Biochemist: A loop lysine of the target, small ribosomal subunit protein eS24 from a Thermoprotei archaeon, meets both chains of this antibody Fv.

The target reads: MALNLYNFRRETRGIAMAEAVKTEFKIEILKERDNQLLERKELELIVHHFARGTPRVYDVRQYLASQFKVDINTVYIRKMITEFGVGRSRAEVHIYRSPERARKVEPLHIILKNLPPEERKKKLEELRRSKT

The starting Fv reads: VH: QVQLQQPGAELVKPGASVKLSCKASGYTFTNTFMNWVKQRPGQGLEWIGNIFPYNGNTNYNERFKSKATLTVDTSSSTAYMQLSSLTSDDSAVYYCAREVYSEESTFYWGQGTLVTVSA VL: EIVMTQAAPSVPVTPGESVSISCRSSKSLPKILFFDPFYWFLQRPGQSPQLLIYRGSNRYSGVPDRFSGSGSGTAFTLRISRVEAEDVGVYYCLQDHENTYTFGAGTKLELK

In silico complex, binder last:
Amino acid sequence: MALNLYNFRRETRGIAMAEAVKTEFKIEILKERDNQLLERKELELIVHHFARGTPRVYDVRQYLASQFKVDINTVYIRKMITEFGVGRSRAEVHIYRSPERARKVEPLHIILKNLPPEERKKKLEELRRSKT
Amino acid sequence: QVQLQQPGAELVKPGASVKLSCKASGYTFTNTFMNWVKQRPGQGLEWIGNIFPYNGNTNYNERFKSKATLTVDTSSSTAYMQLSSLTSDDSAVYYCAREVYSEESTFYWGQGTLVTVSA
Amino acid sequence: EIVMTQAAPSVPVTPGESVSISCRSSKSLPKILFFDPFYWFLQRPGQSPQLLIYRGSNRYSGVPDRFSGSGSGTAFTLRISRVEAEDVGVYYCLQDHENTYTFGAGTKLELK
Repeated sequence: MALNLYNFRRETRGIAMAEAVKTEFKIEILKERDNQLLERKELELIVHHFARGTPRVYDVRQYLASQFKVDINTVYIRKMITEFGVGRSRAEVHIYRSPERARKVEPLHIILKNLPPEERKKKLEELRRSKT
Repeated sequence: QVQLQQPGAELVKPGASVKLSCKASGYTFTNTFMNWVKQRPGQGLEWIGNIFPYNGNTNYNERFKSKATLTVDTSSSTAYMQLSSLTSDDSAVYYCAREVYSEESTFYWGQGTLVTVSA
Repeated sequence: EIVMTQAAPSVPVTPGESVSISCRSSKSLPKILFFDPFYWFLQRPGQSPQLLIYRGSNRYSGVPDRFSGSGSGTAFTLRISRVEAEDVGVYYCLQDHENTYTFGAGTKLELK
């Protein structure tokens, strides 16, 4: 519940309906599970993007990192699926205690999906060189 | 090397406004919060608010909502705070402080700007 | 608004003594994800504040191990063992629960 209050406080700073429309999206947390063995939080959430298209994974990732005040390299969007074309998407998110834990536990293909395109290309090139 | 550069002093008249700057270097400006903190002479620290430069979202201490306005210019990596309708109570040192979300959560502080409100 | 109370405005010390500085919050400060939303800062005379303890009890890099933070909920303590002359200054607690920050009024550590 603290995470919901966190989001609500950001919306209440004098934001009128017109200013809320300028915001790319809002986050509603449906479930939170603490996985102590893997040192991560596992979230199910709704991304409300209203009449806008589905936001990019990296944009949601940045917003979540800012909201939780955590290193972006601990936050990973596992999947994000737009529901019924109604301006909202359901997402599964992992948030790790540290970037090192994330690198050890999160599958490489998820890590790559969460990078900006230019960083993803760079990482893929590095991996190709190490295989040769 | 993270650096936050603030002007040393500003002298302003009562009723006027002032726009304080905090120029950042040595890190990615857009993905960390920038905080502003007030300290009157011989007194404690008061948090004014912060801004997330990526999207411009702000959070304010309720006591400062009508006094302070936080903005950013991402092209110059500069955060701004405008103080309006200045009175003698606004005479203080104003710090910017960068929040960092890494393995260690921390704050890096600027040197502060001394604002003096004098007739 | 959460009020942070440092009941002692000053604490006189002799070098070599151990001291504790208390901070109380007006509301319970539950963990956010993995961390307590609580910090300690030191401001030495003529300087900007500097971080000592972050996210509850974690010492920031370069802070001597004679500094330790503890507490949860509404009561928090900074302990300084074997105080040195360089430790004089004003100590502030800070909370960041619900994305709203509040400093305590400060506790001045001064030599007897």

What surrounds that lysine?

Structural biologist: Numbering sequentially along each chain, it is target K69. Beside it, a target helix carrying D59, Q62 and S66 faces the heavy chain, while strands carrying K41 and I95 face the light chain. All structures and binding outcomes here are computed rather than measured.

Biochemist: The first trial is light-chain L33V, where the CDR-L1 leucine rests against target K41, F68 and I95. What happens?

Structural biologist: It is a predicted gain and becomes the running best. Valine keeps those partners and adds target V70, while light-chain I32 reaches target F68. The shifted pose may seat the loop better.

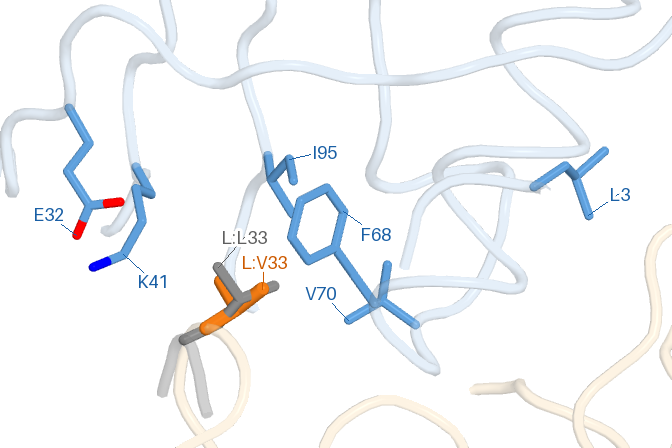
Light-chain L33V near target K41, F68, V70 and I95, with the old side chain gray, the new orange and target residues blue. These views use one predicted model apiece and draw its polar contacts as dashes; the discussion ignores those that don't recur across predictions.

Biochemist: And light-chain D96L with Y101T? In CDR-L3, the aspartate forms a salt bridge with target K69, and the tyrosine hydrogen-bonds to it.

Structural biologist: Little change is predicted, so neither stays. Leucine lies against the lysine, threonine has no lasting contact, and light-chain N99 loses its bond there. Those polar links may be dispensable.

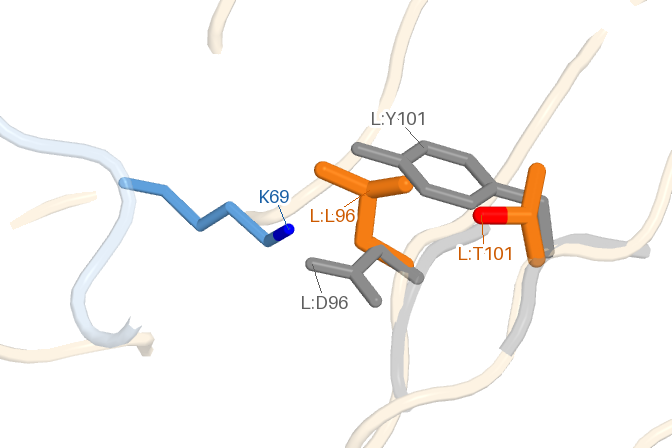
Light-chain D96L and Y101T beside target K69.

Biochemist: What about heavy-chain F33W and F52Y, whose phenylalanines both touch target S66, the second also Y63?

Structural biologist: The pair is expected to help and joins the running best. Both rings still cover target S66; tryptophan hydrogen-bonds to its backbone, and tyrosine to target Q62. Aromatics with donors probably suit this polar helix face, though neither mutation is isolated.

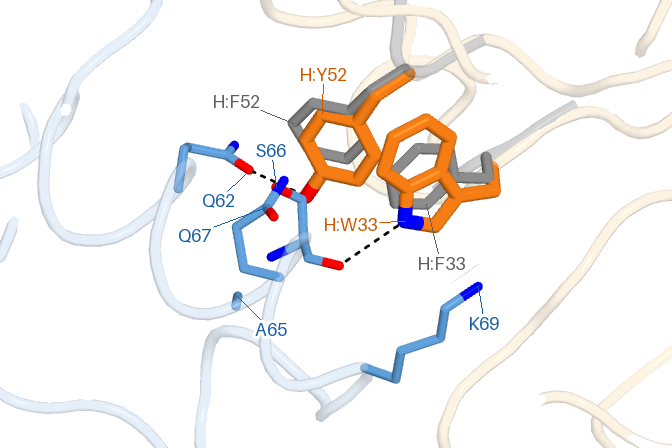
Heavy-chain F33W and F52Y near target Q62 and S66.

Biochemist: Suppose heavy-chain W33F reverts that tryptophan on target S66, while N57D replaces an asparagine grazing target T23, E24 and Y63?

Structural biologist: That gives a predicted loss. Aspartate bonds to target Y63, but the tryptophan's backbone bond disappears, as does heavy-chain Y52's bond to target Q62. Either mutation could be responsible.

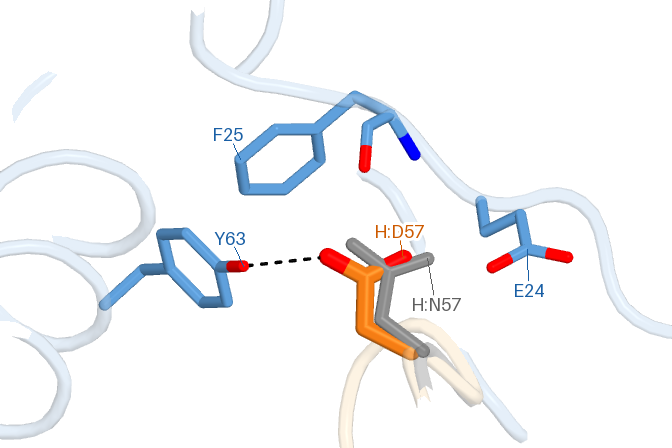
Heavy-chain N57D near target E24, F25 and Y63.

Biochemist: Next come heavy-chain Y52V and light-chain V33I. The tyrosine contacts target Q62 and S66; the valine, target K41, F68 and I95.

Structural biologist: They are expected to hurt badly. Isoleucine retains the light-chain contacts, but heavy-chain V52 only brushes target S66, and heavy-chain Y54 loses its bond to target D59. Removing the ring seems the likelier cause.

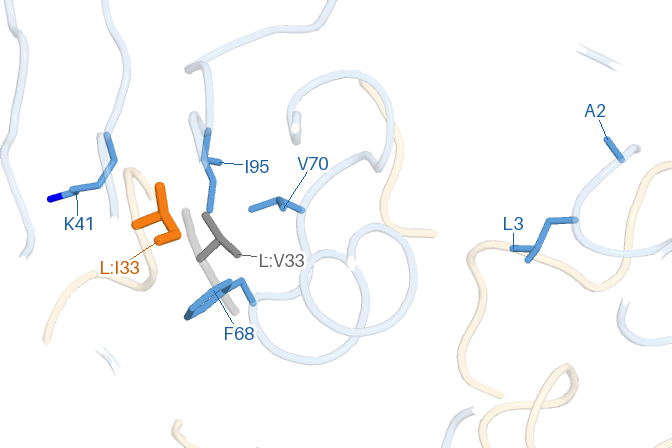
Light-chain V33I among target K41, F68, V70 and I95.

Biochemist: How about heavy-chain Y52Q with Y54I? Between them, these CDR-H2 tyrosines cover target Y58, D59, Q62 and S66.

Structural biologist: The predicted loss is large. Glutamine bonds to target S66, but isoleucine hardly reaches Q62. One hydrogen bond apparently cannot replace two rings lying along the helix.

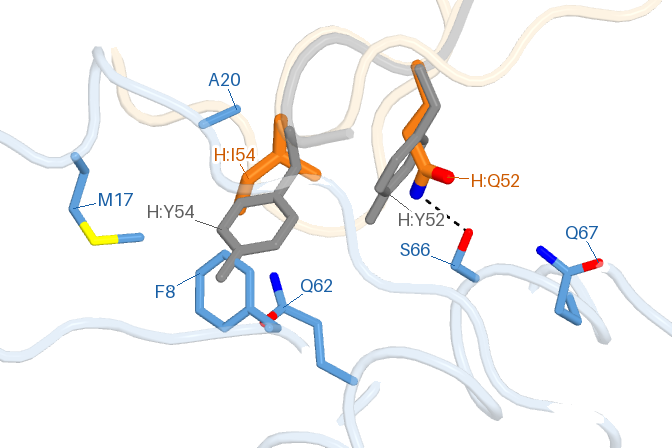
Heavy-chain Y52Q and Y54I with target Q62, S66 and Q67.

Biochemist: And heavy-chain Y52R alone, replacing the tyrosine on target Q62 and S66?

Structural biologist: It is expected to hurt greatly. Arginine forms a salt bridge with target E24 and bonds to S66, but abandons Q62, and heavy-chain W33 loses its packing and backbone bond. The tyrosine may help position its neighbours.

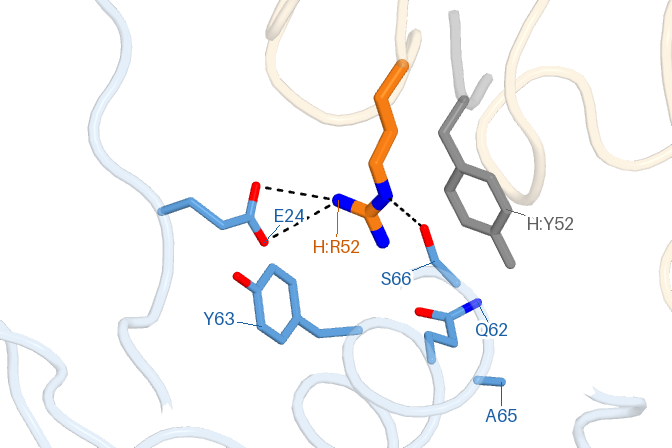
Heavy-chain Y52R near target E24, Q62 and S66.

Biochemist: What if heavy-chain Y52S shrinks that same tyrosine, and N55L replaces an asparagine lying against target T23?

Structural biologist: A loss is predicted, so the running best stands. Serine finds no stable partner, while leucine meets target Y63. The missing ring probably matters again.

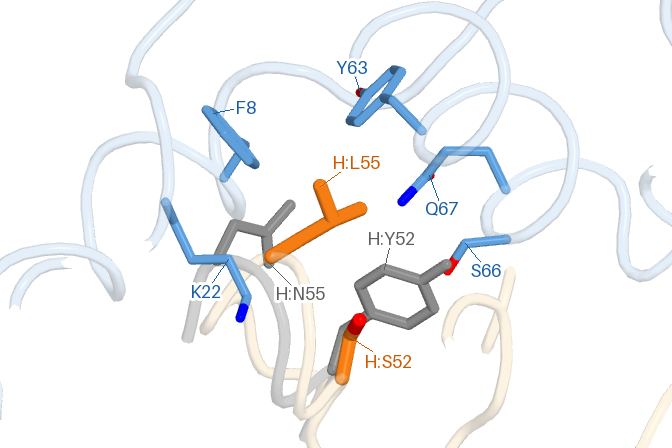
Heavy-chain Y52S and N55L with target Y63 and S66.

Biochemist: Light-chain V33L restores leucine where valine touches target K41, F68 and I95. What follows?

Structural biologist: The prediction is essentially unchanged, and valine stays. Leucine keeps those partners and bonds through its backbone to target K41, while light-chain I32 leaves target F68. Valine's earlier advantage may depend on the surrounding sequence.

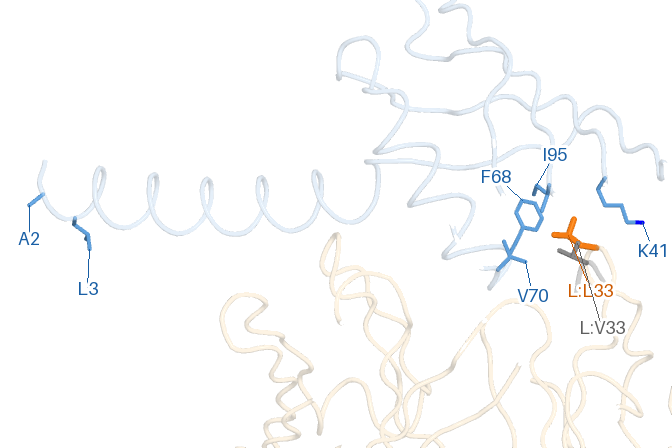
Light-chain V33L beside target K41, F68 and I95.

Biochemist: And light-chain V33L on that patch together with heavy-chain N57E, where asparagine skims target T23, E24 and Y63?

Structural biologist: This combination is expected to hurt. Glutamate bonds to target Q67, but target K69 loses its links to heavy-chain E99 and light-chain N99. Since leucine alone is neutral, glutamate is the likely cause, perhaps because target E24 is also negative.

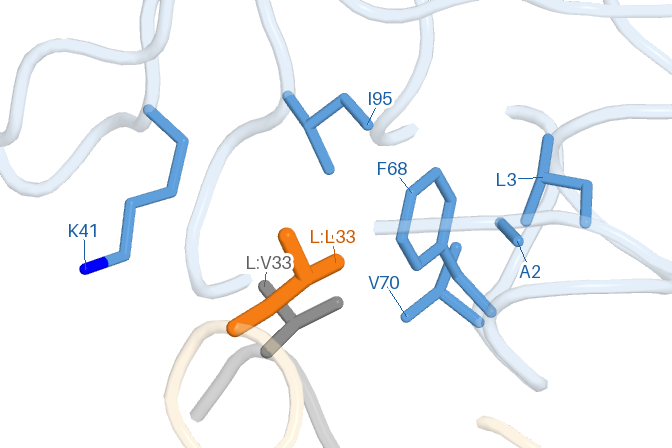
Light-chain V33L with target K41, F68, V70 and I95.

Biochemist: What about light-chain K31Q? That lysine has no consistent target contact.

Structural biologist: It brings a large predicted loss. Glutamine just grazes target N4 and the pose moves, but the contacts do not explain the result.

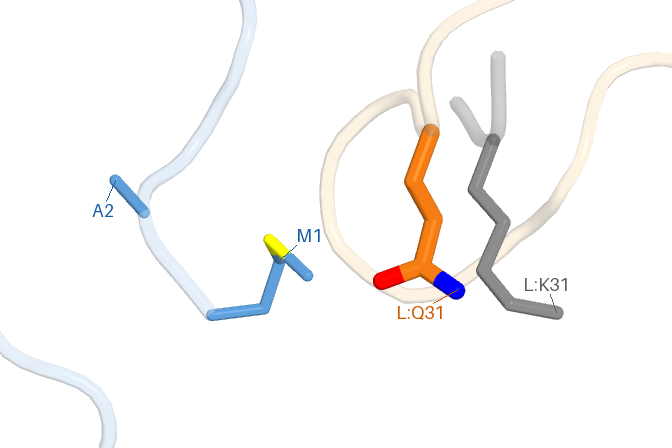
Light-chain K31Q near target M1 and A2.

Biochemist: Light-chain F34W enlarges a ring lying across target R40, K41, I95, Y96 and R97. How does it fare?

Structural biologist: It is predicted to be about neutral, so phenylalanine remains. Tryptophan touches the same residues, suggesting the smaller ring already covers the useful surface.

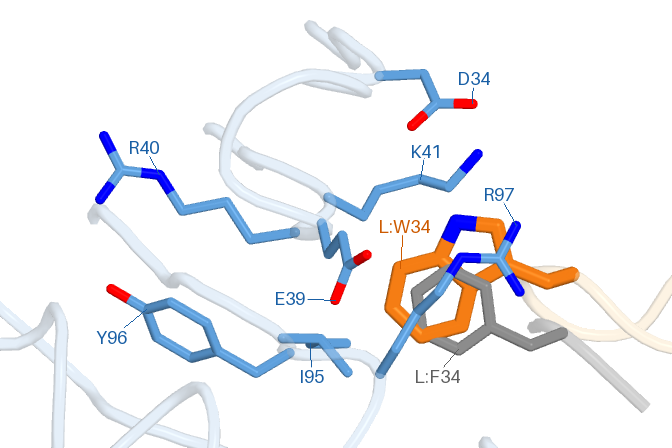
Light-chain F34W against target R40, K41, I95, Y96 and R97.

Biochemist: And heavy-chain Y54R with Y101L? The first tyrosine covers target Y58, D59 and Q62; the second, in CDR-H3, target K69 and V70.

Structural biologist: Together they are expected to hurt severely. Arginine pairs with target D59 but approaches positive R56, while leucine touches target S66 and K69. Repulsion and lost aromatic packing could both contribute.

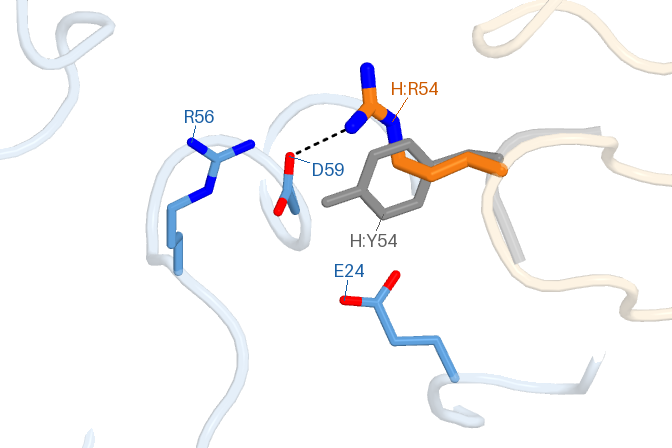
Heavy-chain Y54R near target R56 and D59.

Biochemist: What of light-chain F35Y with N99V? The phenylalanine scarcely meets target R97, and the asparagine bonds to target K69.

Structural biologist: This is a predicted gain, and both mutations carry forward. Tyrosine bonds to the backbone of target F68, while valine makes no persistent contact. Target K69 gains a backbone hydrogen bond with light-chain D96 but loses its salt bridge to heavy-chain E99. The new hydroxyl may contribute, but the two effects cannot be separated.

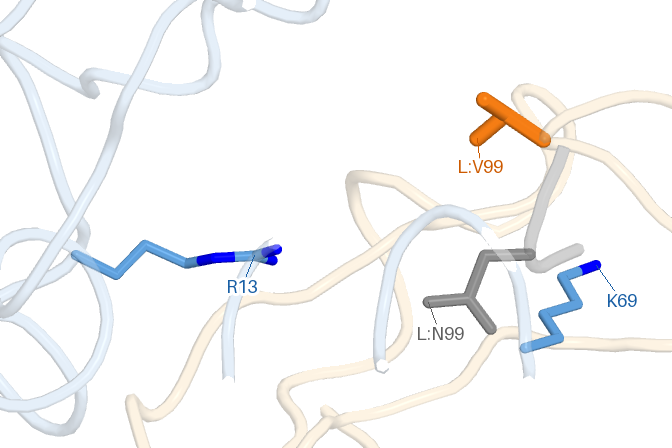
Light-chain N99V with target R13 and K69.

Biochemist: Which design is best overall?

Structural biologist: The one combining heavy-chain F33W and F52Y with light-chain L33V, F35Y and N99V. It shows a large predicted gain over the start, with a confidently modelled interface.

It reads: VH: QVQLQQPGAELVKPGASVKLSCKASGYTFTNTWMNWVKQRPGQGLEWIGNIYPYNGNTNYNERFKSKATLTVDTSSSTAYMQLSSLTSDDSAVYYCAREVYSEESTFYWGQGTLVTVSA VL: EIVMTQAAPSVPVTPGESVSISCRSSKSLPKIVFYDPFYWFLQRPGQSPQLLIYRGSNRYSGVPDRFSGSGSGTAFTLRISRVEAEDVGVYYCLQDHEVTYTFGAGTKLELK

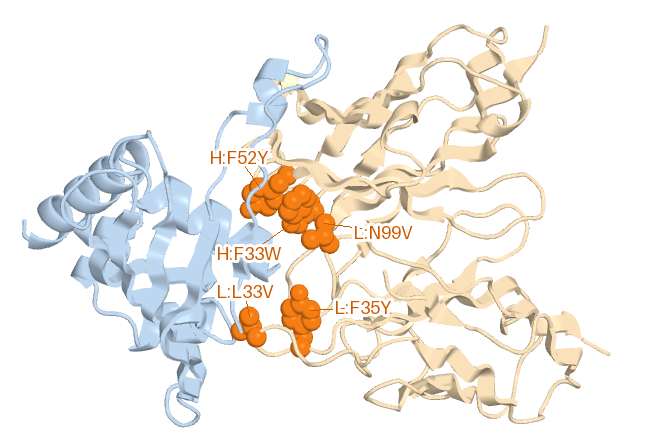
The final complex, with the target pale blue, the binder pale orange and side chains differing from the start as orange spheres.

Biochemist: So what does this target want from a binder?

Structural biologist: The predictions favor hydrogen-bonding aromatics along its helix: heavy-chain W33, Y52 and Y54 against target S66, Q62 and D59. On the patch around target K41, F68 and I95, they favor valine or leucine at light-chain 33 and an aromatic at 34. Light-chain Y35, reaching the target backbone, is favored together with light-chain V99. Heavy-chain Y101 and light-chain R55, D96 and Y101 surround target K69, though the last two appear replaceable.

They argue against stripping the rings from CDR-H2, even in exchange for a salt bridge, against replacing light-chain K31 with glutamine and, less certainly, against an acidic side chain at heavy-chain 57.